# Side-chain swaps in a minibinder against a PIG-L family deacetylase

The binder covered a largely polar surface of a bacterial PIG-L family deacetylase, made of strands, neighbouring loops and parts of helices. The patch presented several arginines, an aspartate and stretches of exposed backbone.

Target sequence: MFMQNTRKIFLSPHLDDAVYSCGGIIHELIAQGSSVQVWSIFTADPPEGSLSPFAQSLHARWKEKANPSWIRREEDRHALDFLGGTYRHLSYPDCIYRRNAQTNEPIIKKDDDLFSDDYVVENELVLNLVRELKSRLPSKADIICPLGMGGHIDHRVTRLAAEQIGRSLWFYADYPYAAKDPSKVNAFLPDNAEPEVQEFSAAGVDAWLKAIACYPSQISSFWASVDEMDKAVREYASLPISRTLWLKKIN

Starting binder, 67 residues: EEKKFEFEFIKTIDGKKVWVFIDVIDLGSGIYEVEVEVNSREFRDKYEFEAEFNPETKSVTLFIKKR

The predicted pose of the binder on its target:
């Protein structure tokens, strides 16, 4: 099993996810002459109007660290430019800004809601994303989307939409969630998923670390320091899951 | 009714093969979105790649200019 197209398109729920999860793979694909784009889905500025109490609390926490959406989009541009790839930002609102269509209640009221098993699929959102992906994705490209490991609802929405575009898909394990218990990957694999190892070099690991470092606004959400990030990513890079993609064929 | 047109070129620039992809999306009302993708950062840095779509012939013209 091998990726068949020169063009590779990684679907990234947020501005960092594909680089965090796949930076070594992305480096190697580009080194081999592939055209790699990362399409980040939930990149819109916060909506005008009243923010939910939870979103307000996050913005208050962020003021000390300066984490507005345009900074994150610039960090993503820099990371992909460093790797030698390109990017596209689809302007969908982050789940912290979304509201239930019937009740107008925020869908996220507390941190645990980000990963809730009780999440009710936002059908109109998924349908709109499916339409946009079908409309814009090149017909001759390998499409790589998240497995949704960790259970973040925006990762689940991204995968759910990708699965409805009517094409074969490649899947990546969602780092850092995948590192907590790599064996849980089996529970997220689609039926008859076929693994393929995407080897990368020590230079690829170095590039991966530098690309992650292009998102300084996000480092403190996952690691106490850049040195801790470096150690954790190098440890993850030693695991087979970090270099494995899974193919689900449409036929 | 076609909503998307895709074109691929393999160009030799400075003795190296460079892949250029052009995606055209019909946005309606005579408006087309044209995007150019090049598989090499070196060439994206050294050259400007622009494309023009002709909706009557459904064809593209690729312009390559050194930066």

All structures were computer models, and every effect on binding was predicted from them rather than measured. Each mutant carried swaps in the binder and was made from, and compared with, the best design so far, called the reference.

## 1. K4T/W19Y

K4T/W19Y was predicted to weaken binding. In the binder's first strand, K4 had rested against target S135 and hydrogen-bonded to the backbone of target L137, whereas the shorter threonine only grazed S135. In the second strand, Y19 kept tryptophan's contact with target T6. Lost reach at position 4 may have been the cost, although binder E35 gained a salt bridge to target R136.

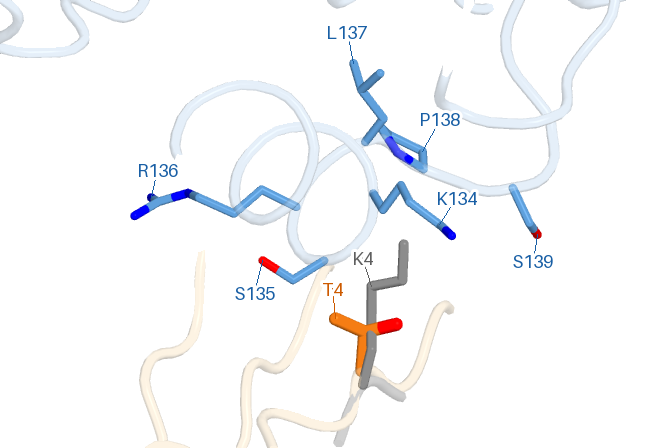
Binder swap K4T beside target K134 to S139, with the old side chain gray, the new one orange and target residues blue. Here and below, any dashes link polar atoms that lie close in one sampled model; a bond that most other predictions lack is treated as absent in the text.

## 2. F21W/I25L/L27F

F21W/I25L/L27F was a predicted improvement on the reference. All three swaps lay in the second strand. The larger W21 ring kept contact with target T6 and R7 and also reached target S35, while binder W19 lost contact with T6. L25 lay against target R136 as isoleucine had, and position 27 made no lasting contact before or after. Wider aromatic coverage was a plausible cause, but no swap was isolated. This mutant became the reference.

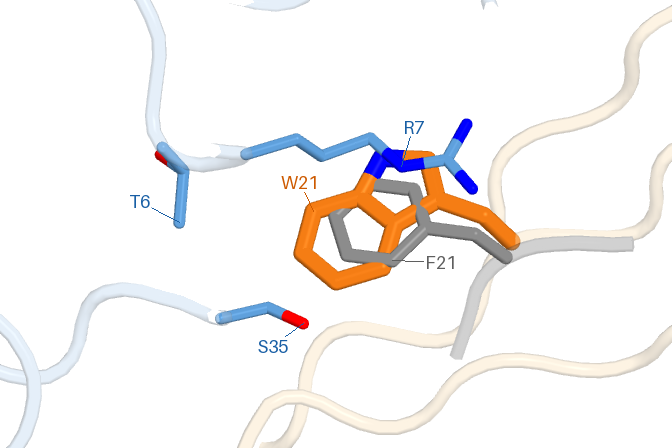
Binder swap F21W with target T6, R7 and S35.

## 3. E6H/E35L

With E6H/E35L, the binder was expected to bind far more weakly than the reference. Binder E6 had contacted target P138 and hydrogen-bonded to the backbone and side chain of target S139. E35, in the third strand, had formed a salt bridge with target R88. The mutant could not be placed reliably, so the value of these carboxylates could only be inferred from the old contacts.

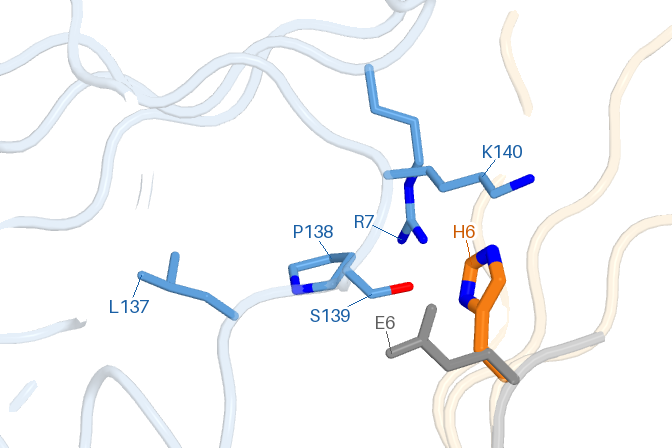
Binder swap E6H, laid onto the earlier design's pose, with target R7 and L137 to K140.

## 4. D23S/R41A

The D23S/R41A mutant was predicted to bind far less avidly than the reference. Serine gave up the salt bridge from binder D23 to target R7. In the binder's helix, alanine lost arginine's salt bridge and backbone hydrogen bond to target D81, and only brushed the surface. Binder K4, E37 and N39 also lost contacts, suggesting that removing the charge pairs disturbed the wider interface.

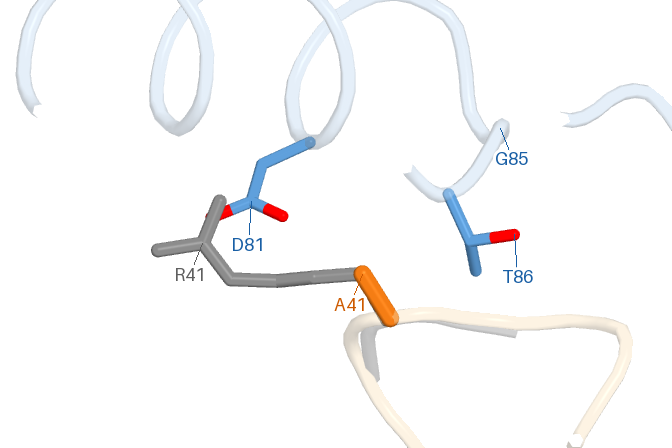
Binder swap R41A, with the old binder laid onto the new pose, near target D81, G85 and T86.

## 5. E2V/E37F/R41K

E2V/E37F/R41K weakened predicted binding. Binder F37 still touched target Q37 but could not replace glutamate's salt bridge to target R7 or its hydrogen bond to target S35. V2, near the binder's N-terminus, lost a hydrogen bond to target S135. K41 kept the salt bridge to target D81 without the bond to its backbone. The polar losses at position 37 were a plausible cause, though this mutant alone could not establish that.

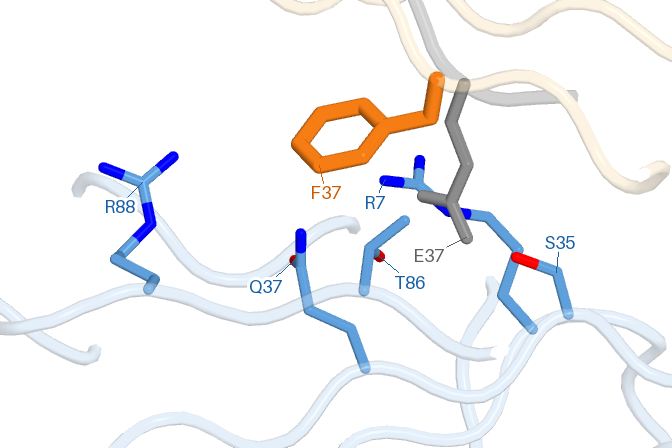
Binder swap E37F among target R7, S35, Q37, T86 and R88.

## 6. E2F/E33L/E37Y

E2F/E33L/E37Y was a large computed regression from the reference. Binder E2 had hydrogen-bonded to target S135, while E33 and E37 had paired with target R136 and R7, respectively. No dependable bound arrangement emerged. Uncharged, bulkier side chains probably made a poor match for this arginine-rich surface.

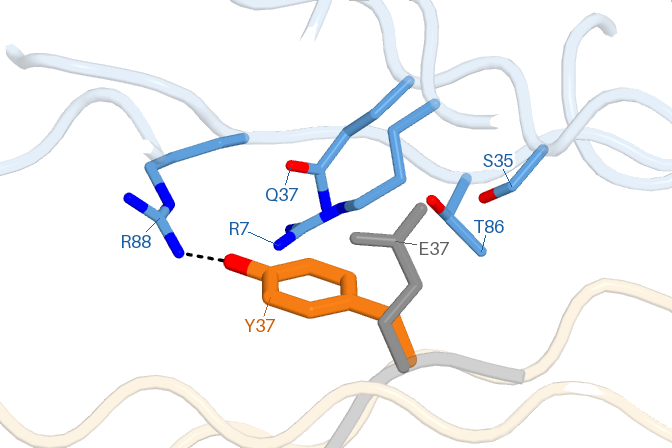
Binder swap E37Y with target R7, S35, Q37, T86 and R88.

## 7. R44M

With R44M alone, modelled binding was far weaker than for the reference. From the binder's helix, R44 had hydrogen-bonded to the backbone of target G84. Methionine, whose side chain cannot donate such a bond, found no stable contact, and binder K4 and E37 lost contacts too. The arginine therefore appeared to help hold the binder in position.

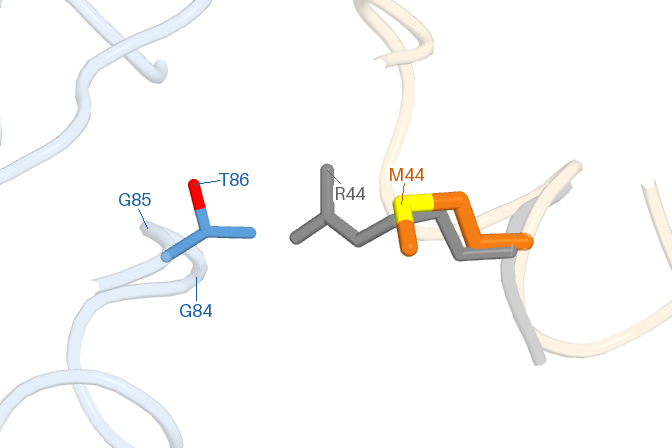
Binder swap R44M beside target G84, G85 and T86.

## 8. K4M/R41K

The K4M/R41K mutant was expected to bind about as well as the reference. Binder M4 traded lysine's hydrogen bonds to the backbone of target K134, S135 and L137 for packing against target R136, which may have compensated. K41 again kept the salt bridge to target D81. The reference stayed unchanged.

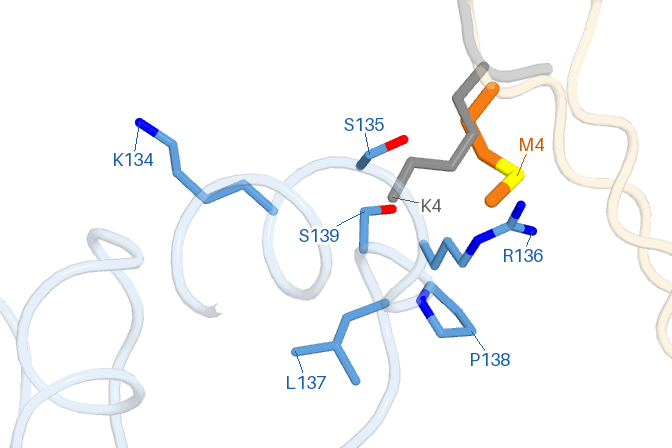
Binder swap K4M alongside target K134 to S139.

## 9. R41K/F43M

R41K/F43M improved predicted binding. Binder K41 retained the salt bridge to target D81 and the packing against target D81 and G84, but lost arginine's backbone hydrogen bond. Position 43, in the same helix, had no persistent target contact as either residue. The contacts did not explain the gain. Both swaps were carried into the new reference.

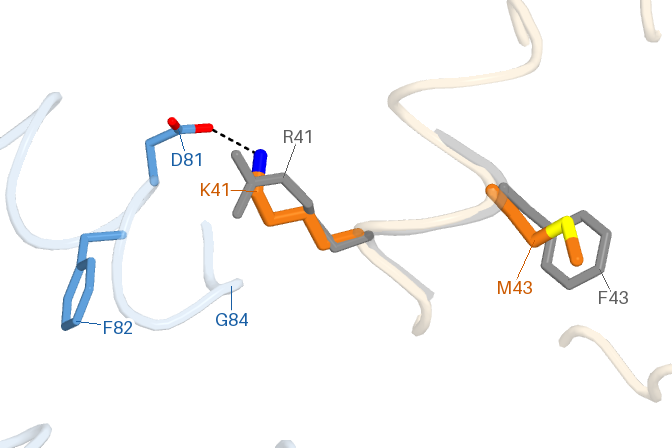
Binder swaps R41K/F43M with target D81, F82 and G84.

## 10. L25Q/E33V/N39Q

L25Q/E33V/N39Q marked a steep predicted decline from the reference. Binder Q25 left target R136 to hydrogen-bond with target S135, and V33 lost the salt bridge to R136. In a binder loop, Q39 kept the bond to the backbone of target G33 but no longer lay against target S35. Binder E35 picked up a salt bridge to R136, apparently too little to offset these changes.

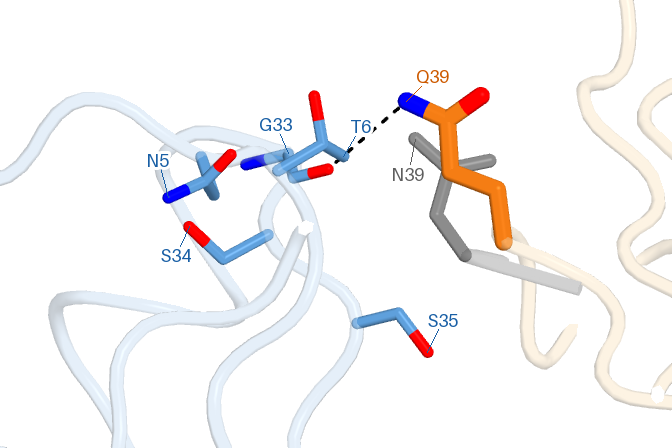
Binder swap N39Q near target N5, T6, G33, S34 and S35.

## 11. E2N/E37V/R44S

With E2N/E37V/R44S, the binder was computed to bind more weakly than the reference. Binder N2 only skimmed target S135, V37 lost the polar bonds to target R7 and S35, and S44 no longer reached target G84 or T86. The result fitted the earlier losses involving positions 37 and 44, although their shares could not be separated.

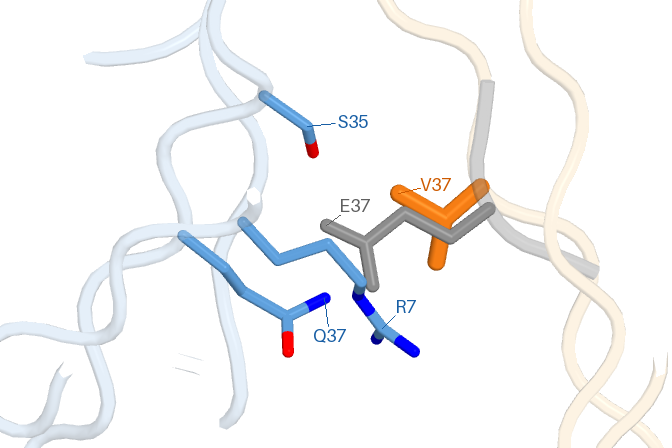
Binder swap E37V with target R7, S35 and Q37.

## 12. E37D

The E37D mutant was predicted to bind more avidly than the reference. Aspartate, one methylene shorter, kept the salt bridge to target R7 and the hydrogen bond to target S35. Its packing shifted from target S35 and Q37 onto R7, suggesting that the same charge fitted better on a shorter, less flexible side chain. This mutant became the reference.

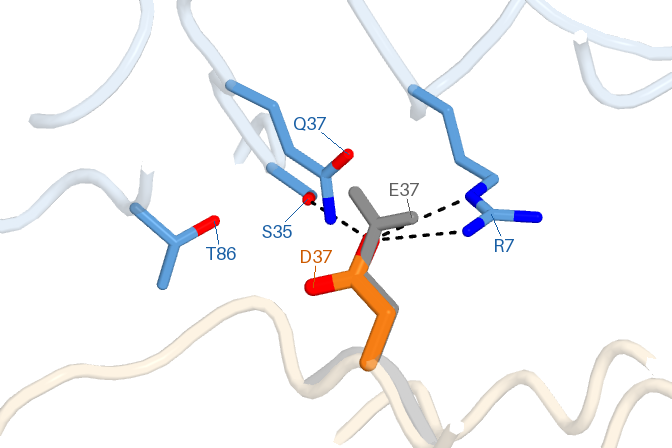
Binder swap E37D among target R7, S35, Q37 and T86.

## 13. K4R/N39L/R44H

K4R/N39L/R44H greatly weakened predicted binding. Each original residue had hydrogen-bonded to target backbone: binder K4 at K134, S135 and L137, binder N39 at G33, and binder R44 at G84 and G85. The mutant's placement was uncertain. Leucine has no side-chain donor, and the other swaps altered donor geometry, so several attachment points may have failed together.

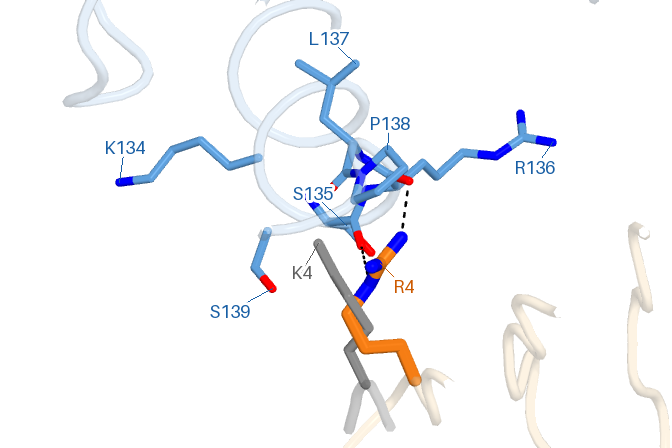
Binder swap K4R beside target K134 to S139.

## 14. E2V

E2V brought essentially no predicted change from the reference and was not kept. Valine replaced the hydrogen bond to target S135 with simple packing against it. That bond seemed dispensable, which pointed to the other swaps as the likelier source of the loss in mutant 5.

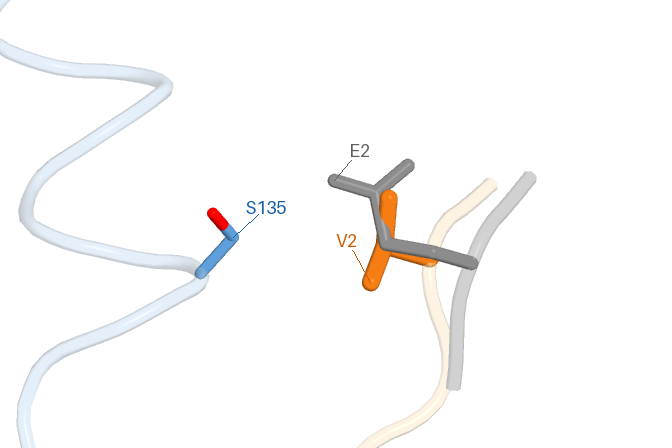
Binder swap E2V next to target S135.

## 15. K4I/E6R/N39K

With K4I/E6R/N39K, the binder was expected to bind far more weakly than the reference. Isoleucine removed the amine with which binder K4 had bonded to target backbone. E6R reversed the charge facing target S139, and N39K lengthened the side chain facing target G33. Positive charge near target R7 and K140 may have been unfavorable, but there was no trustworthy model of the complex to check this against.

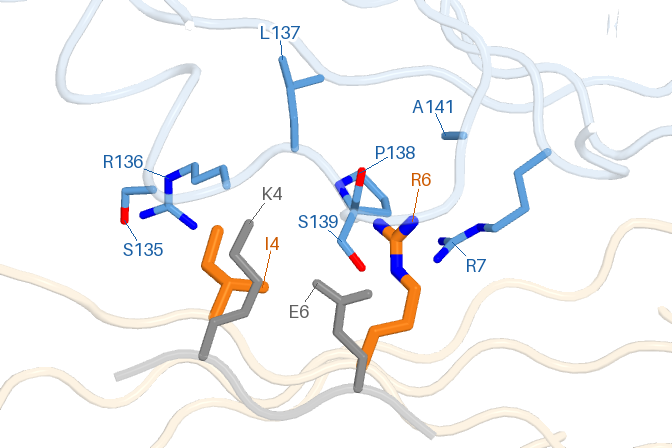
Binder swaps K4I/E6R, laid onto the earlier design's pose, with target R7, S135 to S139 and A141.

## The final design and what the target favored

The best design came from mutant 12 and combined F21W/I25L/L27F, R41K/F43M and E37D. It was predicted to bind far better than the starting binder, and its interface was modelled with confidence.

Final sequence: EEKKFEFEFIKTIDGKKVWVWIDVLDFGSGIYEVEVDVNSKEMRDKYEFEAEFNPETKSVTLFIKKR

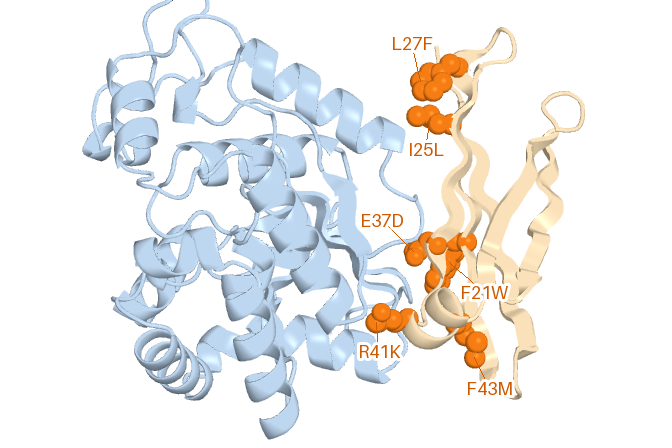
The whole final complex, with the target pale blue, the binder pale orange and side chains that differ from the start as orange spheres.

The predictions favored a binder sheet that met the target's arginines with acids: D23 and D37 at target R7, E35 at target R88, and E33 at target R136. Single swaps gave the clearest preferences, for aspartate over glutamate at binder position 37 and for arginine over methionine at 44, where it bonded to target backbone.

Evidence from combined swaps favored lysine or arginine at binder position 41, opposite target D81, along with a large aromatic at 21 and an aliphatic side chain at 25. It also favored keeping the hydrogen bonds of binder E6 and N39. Position 4 was best left as lysine, although methionine was tolerated alongside R41K, and position 2 accepted valine. The predictions argued against replacing the sheet's acids with uncharged residues, stripping the helix of its basic side chains, or changing several backbone-binding residues at once.